Researcher: The target is a cyclase from Geodermatophilus sabuli, possibly just one domain of it, and the binder is an 80-residue minibinder.

Target sequence: MVYLVSIFPVPDYDLWQTELARGTERRRRHGVTRHWVYRGSDDPNEVMMVMELASLEDAKAFLASPEAGTRAWMDRIGMEIYPTFFVGERIEEADYEDTHDPAQRA

Starting binder sequence: SRLEELAERFREEFSKGESDYAKLESLAEEIIEELGEVFPDDPAGRERALEWMRRAARSGSSGALNAYVQFRDYLYEVLQ

Predicted structure:
């Protein structure tokens, strides 16, 4: 699994949410299986989106897709700044929750 | 157009899991030459596009994705 991360300012979050919903089938066609959306703690109009795809090839094809350019999407929602992208595999995952009580640790 | 054909060939090679970076760099040079013939009045724009294309061709990384997206959108604007 590969994770395509994008970080970008959205001037109008509700409009962005509407445009995100319109893109659901395109994401499915390119092999997106899940996504997560995070809003900035200091600025809720700074967004991080994470998409799960099967491969690097799928992530590249999604961004290179001719049916929906980043510029056209940005124009529809009023964005002026291109997203920052990262793509990679999840190599490690750790749970820091303490689910053990003291009696169980012995 | 020739520019559209070159851009599509670049997109196809870039989208592979293991891209041929020598081919991408050759295509980038052809695209920039074609831009100079079709839009001779934007030398600064061609220089930016060349840098984006070279970065995309060589990086194979998250930075290459950012460079490719900006290059593609530049081409879309000039082809209108």
């Amino acid at each position: 699994m590969v994770y395509l991360v994008s970080i970008f300012p959205v001037p109008d979050y509700d409009l962005w949410q509407t445009e995100l919903a319109r893109g659901t089938e395109r994401r499915r066609r390119h092999g997106v299986t899940r996504h997560w959306v995070y809003r900035g703690s200091d600025d809720p109009n700074e967004v991080m989106m994470v998409m799960e795809l099967a491969s690097l090839e799928d992530a590249k094809a999604f961004l290179a897709s001719p049916e929906a350019g980043t510029r056209a999407w940005m124009d529809r929602i009023g964005m002026e700044i291109y997203p920052t992208f990262f793509v990679g595999e999840r190599i490690e995952e750790a749970d820091y929750e303490d689910t053990h009580d003291p009696a169980q640790r012995a | 157009s020739r520019l559209e054909e070159l851009a599509e060939r670049f997109r196809e090679e870039f989208s592979k899991g293991e891209s041929d970076y020598a081919k991408l760099e050759s295509l980038a040079e052809e695209i920039i030459e074609e831009l100079g013939e079709v839009f001779p009045d934007d030398p600064a724009g061609r220089e930016r596009a060349l840098e984006w294309m070279r970065r995309a061709a060589r990086s194979g990384s998250s930075g290459a994705l950012n460079a490719y997206v900006q290059f593609r959108d530049y081409l879309y604007e000039v082809l209108q």

Where is the site?

Modeller: It spans the target's helical residues Leu56, Glu57, Lys60, Ala61, Leu63, Ala64, Thr70 and Arg71, loop residues Ser65, Pro66, Gly69 and Tyr82 to Phe85, and strand residues Phe86 and Val87. All structures and binding outcomes here are computed, not measured.

Researcher: Each mutant is compared with the parent sequence, the best design so far. Take R11K+F14L+V69L+D73E. Binder Arg11 touches target Ala64, binder Phe14 target Lys60, and binder Val69 target Thr70, Tyr82 and Phe85. Binder Asp73 hydrogen-bonds to target Tyr82 and the Arg71 backbone. Gain, loss, or wash?

Modeller: A predicted loss. The mutant has no reliable placement on the target, so these individually conservative edits cannot be judged separately.

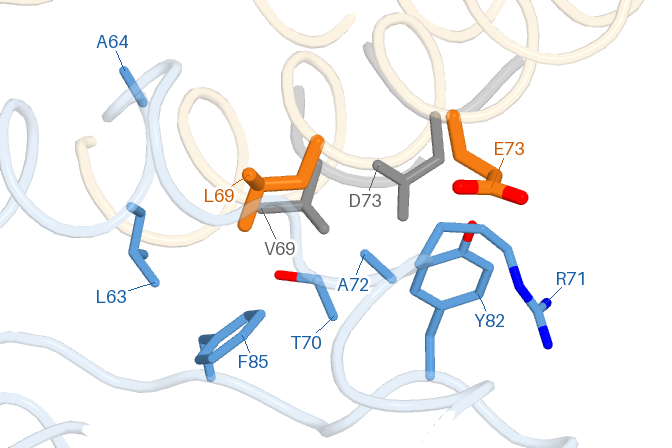
D73E and V69L laid onto the parent's pose near target Thr70, Arg71, Tyr82 and Phe85, with old side chains gray, new ones orange and target residues blue. Each close-up shows one of several predicted models, with close polar atoms joined by dashes; only those that persist from model to model count as bonds in the text.

Researcher: Binder Gln70 rests against target Tyr82. With Q70F, would you expect a stronger or weaker binder?

Modeller: Weaker, by prediction. The binding mode becomes uncertain, so nothing shows the two rings stacking, and contacts cannot explain the drop.

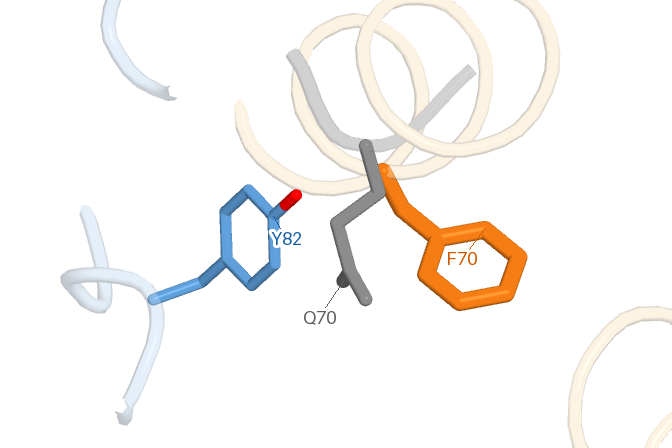
Q70F beside target Tyr82.

Researcher: Binder Tyr68 lies against target Ala64. In what direction, if any, would Y68W move binding?

Modeller: Downward, in the model, with no trustworthy pose. Tryptophan's larger ring may fit poorly against the target helix.

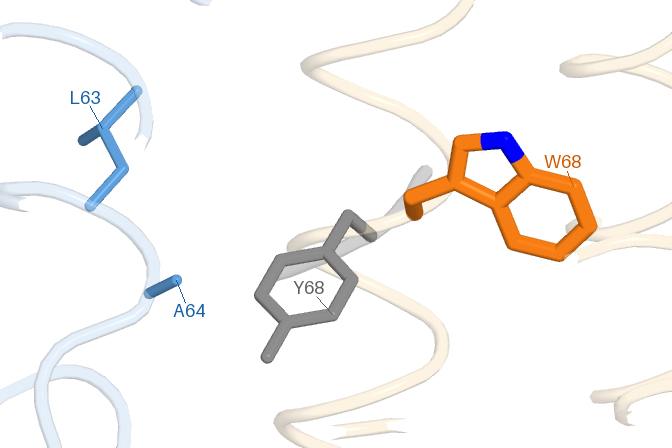
Y68W near target Leu63 and Ala64.

Researcher: Binder Phe14, in helix 1, contacts target Lys60. Would F14Y be an affinity-maturing change?

Modeller: No, it erodes predicted affinity. The complex is too uncertain to read, but the only addition is a hydroxyl, which may lack room or a hydrogen-bond partner.

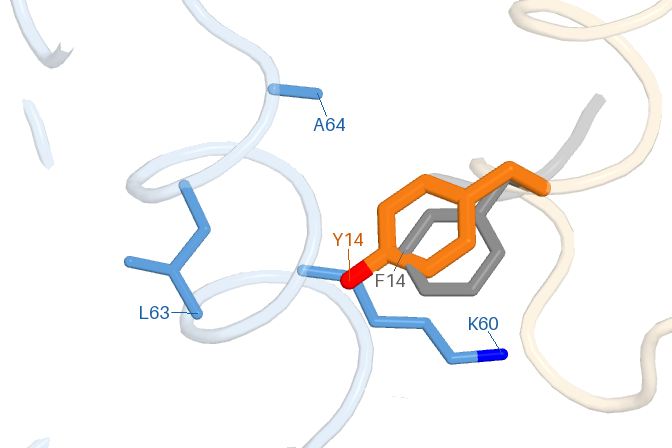
F14Y near target Lys60, Leu63 and Ala64.

Researcher: Does binding survive Y68D+D73Y intact? Binder Tyr68 covers target Ala64, and binder Asp73 bonds to target Arg71 and Tyr82.

Modeller: No, it is predicted to weaken, and no dependable pose emerges. Losing either the aromatic cover or the aspartate's hydrogen bonds could be responsible.

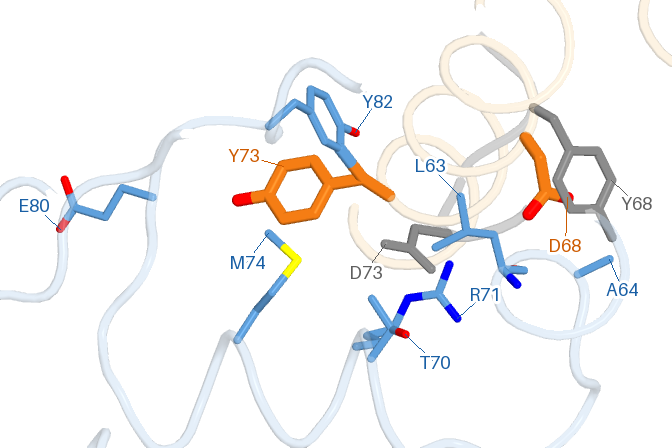
Y68D and D73Y near target Ala64, Arg71 and Tyr82.

Researcher: Binder Ser15 only grazes target Glu57, Lys60, Ala61 and Ala64. Quick sanity check on S15I: gain, loss, or wash?

Modeller: A predicted gain, and it becomes the parent sequence. Ile15 settles against target Lys60 and Ala61, and binder Asp73 adds a hydrogen bond to the target Thr70 backbone. Isoleucine probably buries the alanine's methyl and the lysine's hydrocarbon stem, which serine leaves uncovered.

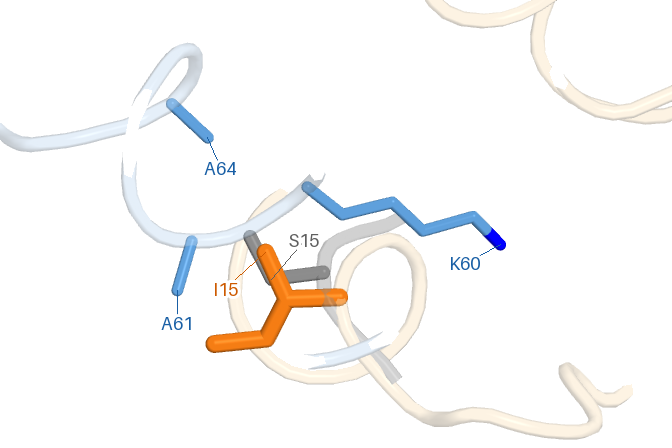
S15I beside target Lys60, Ala61 and Ala64.

Researcher: Binder Gly36 has no lasting target contact, and binder Tyr76 skims target Ser65, Pro66 and Ala68. Would you call G36A+Y76H stronger or weaker?

Modeller: Stronger, as modelled, so both edits carry forward. Neither new residue holds a steady contact, and binder Val69 leaves target Phe85, so the interface doesn't explain it. Alanine might stabilize the binder's helix 2, but neither edit is isolated.

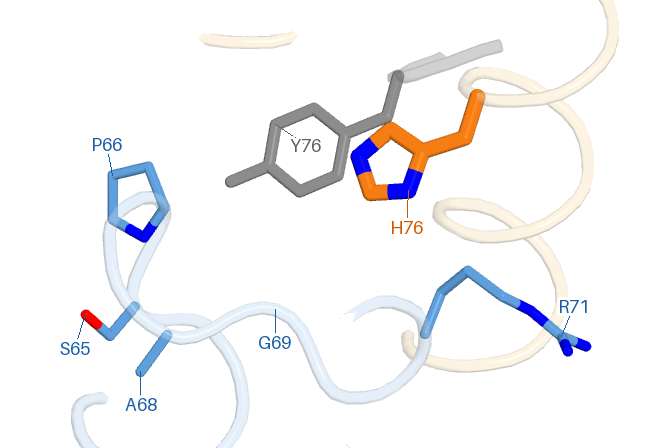
Y76H near target Ser65, Pro66 and Ala68.

Researcher: Consider I15R+G17K+S62I+N66M. Binder Ile15 covers target Lys60 and Ala61, and binder Gly17 brushes target Glu57 and Lys60. Binder Ser62 and Asn66 hydrogen-bond to the backbone of target Val87 and Phe85, respectively. Which way would binding move, if at all?

Modeller: Sharply downward, in the prediction, with no credible placement. Two hydrogen-bonding side chains turn nonpolar and positive charges arrive near target Lys60; any of that could contribute.

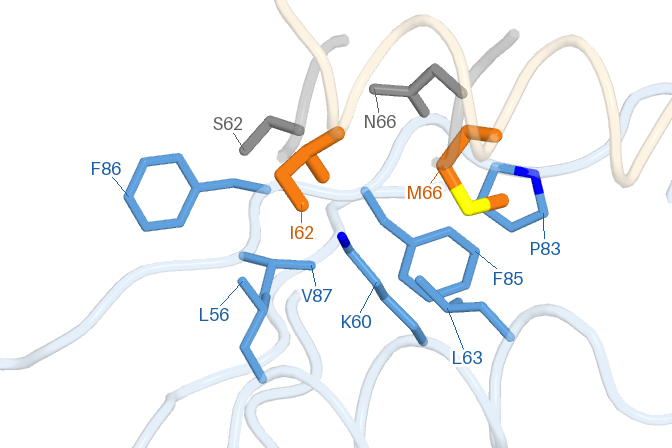
S62I and N66M near target Phe85, Phe86 and Val87.

Researcher: Binder Arg11 leans on target Ala64. Would R11M mature affinity?

Modeller: No, computed affinity falls. Met11 still touches target Ala64, so the contacts leave the loss unexplained.

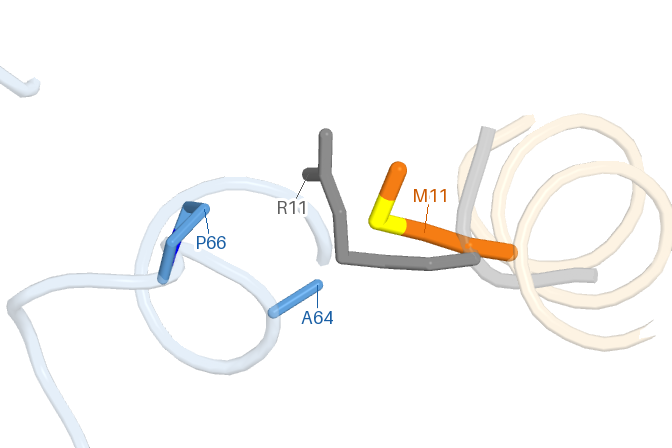
R11M near target Ala64 and Pro66.

Researcher: Binder Ser62 hydrogen-bonds to the target Val87 backbone. Does binding survive S62T intact?

Modeller: No, modelled binding weakens. Thr62 only skims target Phe85, Phe86 and Val87, although binder Val69 regains target Phe85. In this parent, the added methyl probably keeps the hydroxyl from making serine's bond.

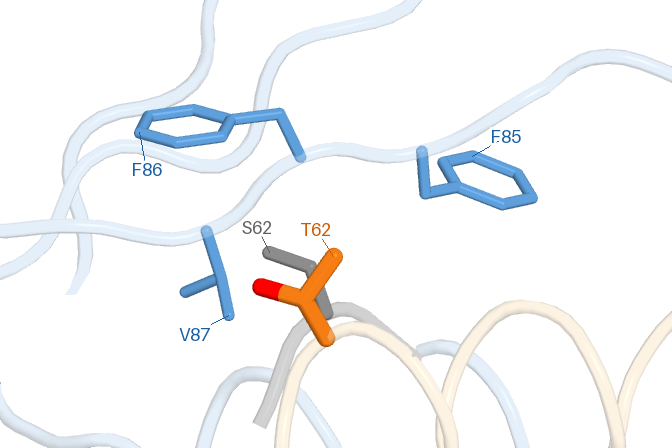
S62T beside target Phe85, Phe86 and Val87.

Researcher: S62V+D73W alters that same serine and binder Asp73, which now forms a salt bridge with target Arg71 and a hydrogen bond with target Tyr82. Gain, loss, or wash?

Modeller: A large predicted loss, leaving the pose unresolved. Valine has no hydroxyl and tryptophan no negative charge, so polar anchors probably fail at both positions.

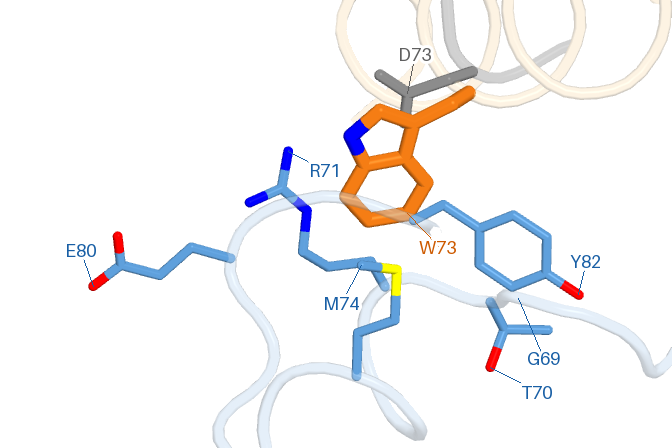
D73W near target Thr70, Arg71 and Tyr82.

Researcher: Binder Arg72 hydrogen-bonds to target Thr70 and the Leu63 backbone. If R72L were made, would the result be stronger or weaker?

Modeller: Stronger, by prediction, making this the parent sequence. Leu72 meets target Ala64, binder Val69 regains target Phe85, and binder His76 reaches target Pro66. Meanwhile binder Ser62 and Leu65 let go of target Val87, and binder Tyr68 leaves target Ala64. Helix 4 seems to reseat, perhaps because a nonpolar side chain is cheaper to bury here than a charged one.

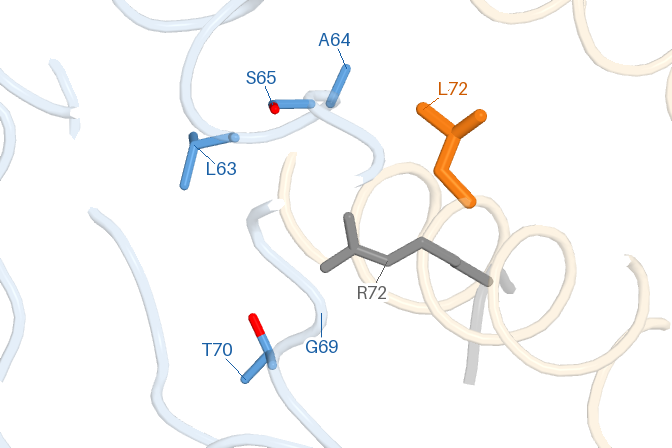
R72L near target Leu63, Ala64 and Thr70.

Researcher: In I15L+S62N+L65E+H76I, the old binder residues are Ile15 on target Lys60 and Ala61, Ser62 grazing target Phe85, Leu65 on target Lys60 and Phe85, and His76 on target Pro66. In what direction would binding move?

Modeller: Far downward, as computed. Leu15 keeps isoleucine's partners, Asn62 bonds to the target Phe85 backbone, and Glu65 forms a salt bridge with target Lys60. But Ile76 hardly reaches target Pro66, binder Leu72 loses target Ala64, and binder Asp73 loses target Thr70. The new polar bonds apparently cannot offset a looser helix 4.

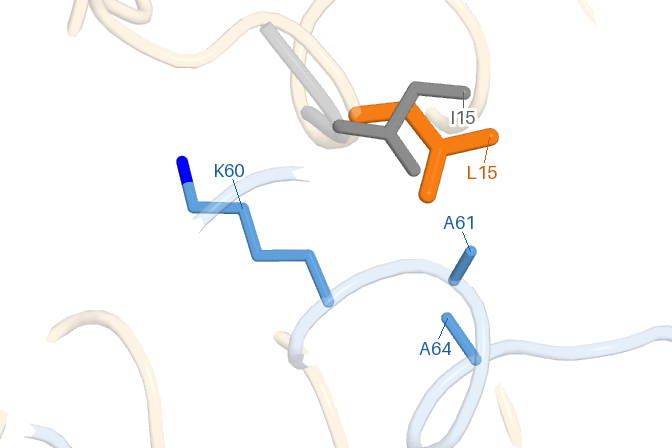
I15L beside target Lys60, Ala61 and Ala64.

Researcher: Would R11G+L65K+Q70Y+E77M count as affinity-maturing? Binder Arg11 touches target Ala64, binder Leu65 target Lys60 and Phe85, and binder Gln70 target Tyr82. Binder Glu77 brushes target Arg71.

Modeller: No, predicted affinity stays about flat, and the parent stands. Gly11 loses contact. Lys65 bonds to the target Phe85 backbone and touches target Val87. Tyr70 lies against target Tyr82 and Phe85 and bonds to the Pro83 backbone. Met77 reaches target Arg71, and binder Trp52 meets target Tyr82. Gains and losses may cancel.

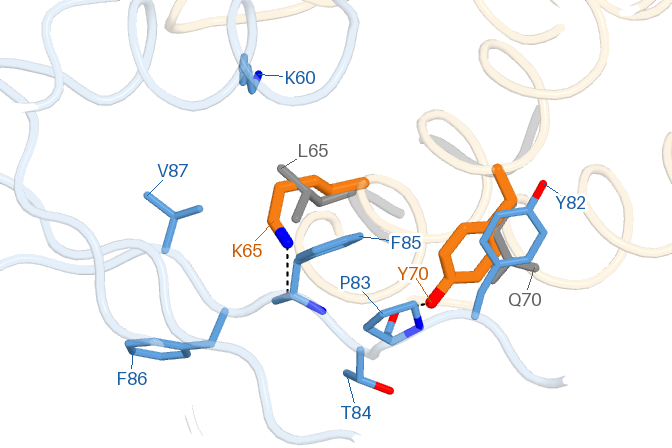
L65K and Q70Y near target Lys60, Tyr82, Pro83, Phe85 and Val87.

Researcher: Binder Phe14 now covers target Lys60 and Ala64, with a backbone hydrogen bond to the lysine, while binder Leu65 spans target Lys60 and Phe85. Does binding come through F14M+L65G intact?

Modeller: No, it is expected to weaken greatly. Met14 keeps only target Ala64, and Gly65 scarcely reaches target Phe85. Both positions release target Lys60, probably leaving a gap, and glycine may also loosen helix 4.

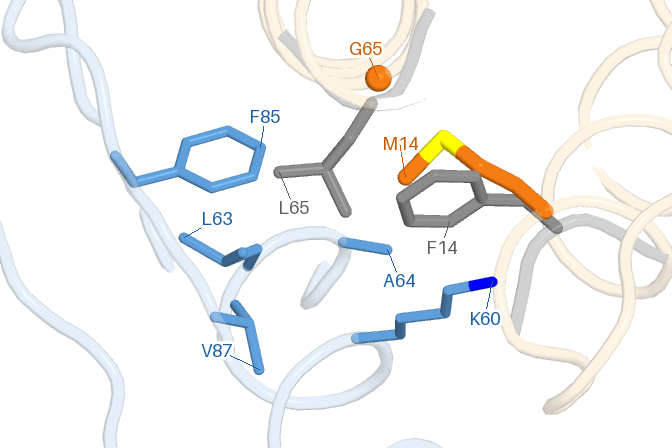
F14M and L65G near target Lys60, Ala64 and Phe85.

Researcher: Binder Asn66 contacts target Phe85 and bonds to its backbone, and binder Leu72 sits on target Ala64. N66H+L72F: gain, loss, or wash?

Modeller: A predicted wash, so neither edit is kept. His66 retains the contact without the bond, and Phe72 stays on target Ala64. Binder Val69 gains target Thr70 and binder Asp73 closes on target Arg71, while binder Leu65 leaves target Lys60. These shifts plausibly balance.

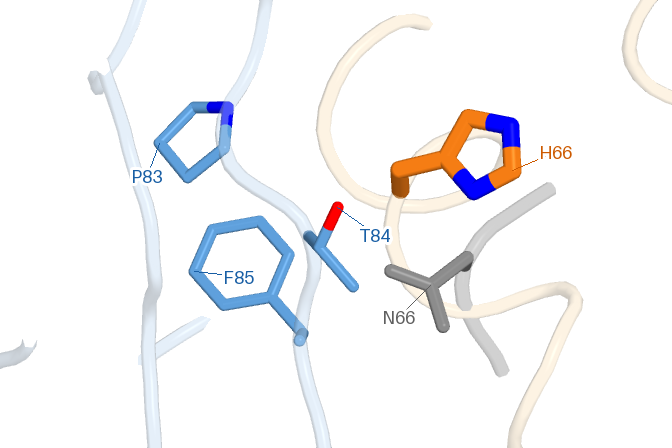
N66H beside target Pro83, Thr84 and Phe85.

Researcher: Binder Gly17 makes a backbone hydrogen bond to target Glu57, and binder Ser19 bonds to target Lys60. Binder Val38 has no steady target contact, and binder Ser62 grazes target Phe85. Would G17A+S19P+V38R+S62T be stronger or weaker?

Modeller: Stronger, in the model, and all four edits enter the parent sequence. Ala17 rests against target Glu57, Pro19 and Thr62 make only glancing contact, and Arg38 makes none that lasts. Binder Asp73 gains target Gly69, while binder Leu65 loses target Phe85 and binder Leu72 loses target Ala64. Alanine and proline may stiffen the binder's loop, though no edit can be credited alone. S62T may cost less now because serine's bond is already gone.

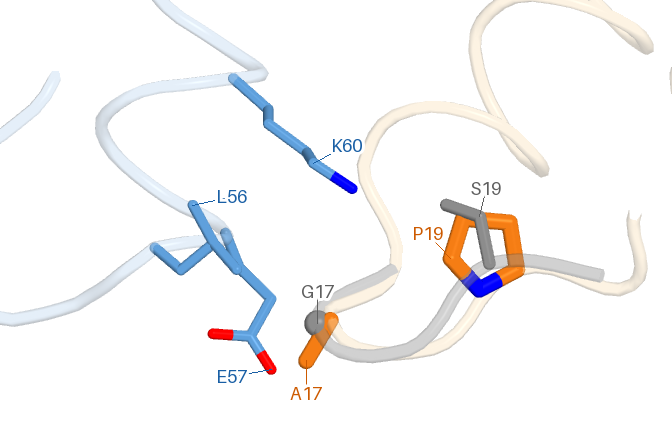
G17A and S19P near target Leu56, Glu57 and Lys60.

Researcher: Binder Ala28, in helix 2, has no persistent target contact. Where, if anywhere, would A28G move binding?

Modeller: Predicted binding stays about put, and the edit is not kept. Gly28 also sits away from the interface, which probably explains that.

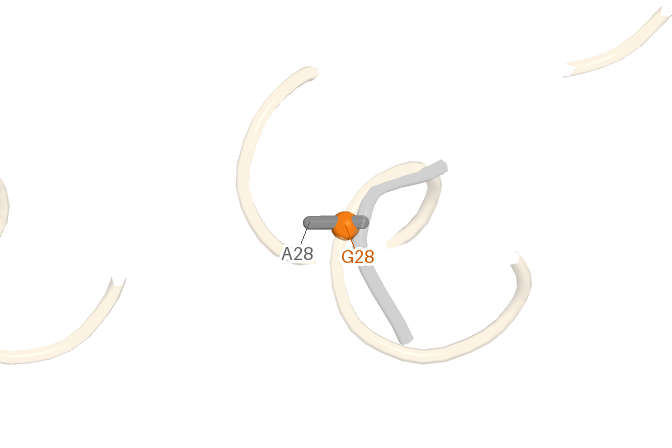
A28G, with no target residue close enough to draw.

Researcher: Which design is best overall?

Modeller: The one carrying S15I+G17A+S19P+G36A+V38R+S62T+R72L+Y76H. It is predicted to bind far better than the start, with a confidently modelled interface.

Final binder sequence: SRLEELAERFREEFIKAEPDYAKLESLAEEIIEELAERFPDDPAGRERALEWMRRAARSGSTGALNAYVQFLDYLHEVLQ

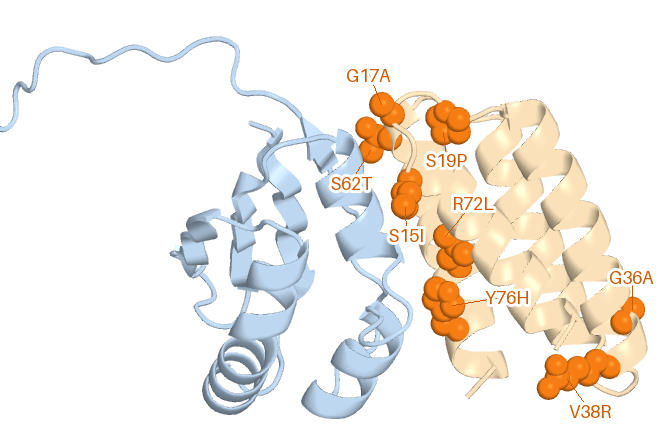
The final complex, with the target pale blue, the binder pale orange and side chains that differ from the start as orange spheres.

Researcher: What does this target want from a binder?

Modeller: The predictions favor nonpolar cover over the target's Lys60, Ala61 and Ala64, supplied by binder Phe14 and Ile15, with Leu65 and Arg11 alongside. The binder's loop adds a backbone bond from Lys16 to target Lys60 and an Ala17 contact with target Glu57.

Along binder helix 4, they favor a short acidic residue at 73, where aspartate bonds to target Tyr82 and the Thr70 and Arg71 backbones; every mutant replacing it fares worse, though each has other edits. Leucine is preferred to arginine at binder 72, even though its target contact doesn't persist. Binder Asn66 bonds to the target Phe85 backbone, while binder Val69, Gln70 and His76 touch target Leu63, Tyr82 and Pro66, respectively.

The predictions argue against enlarging the rings at binder 14 and 68, methionine at 11, phenylalanine at 70, and shrinking 14 and 65 together. They favor keeping serine at binder 62 while it bonds to target Val87, and give little support to new salt bridges or hydrogen bonds that come with a looser fit elsewhere.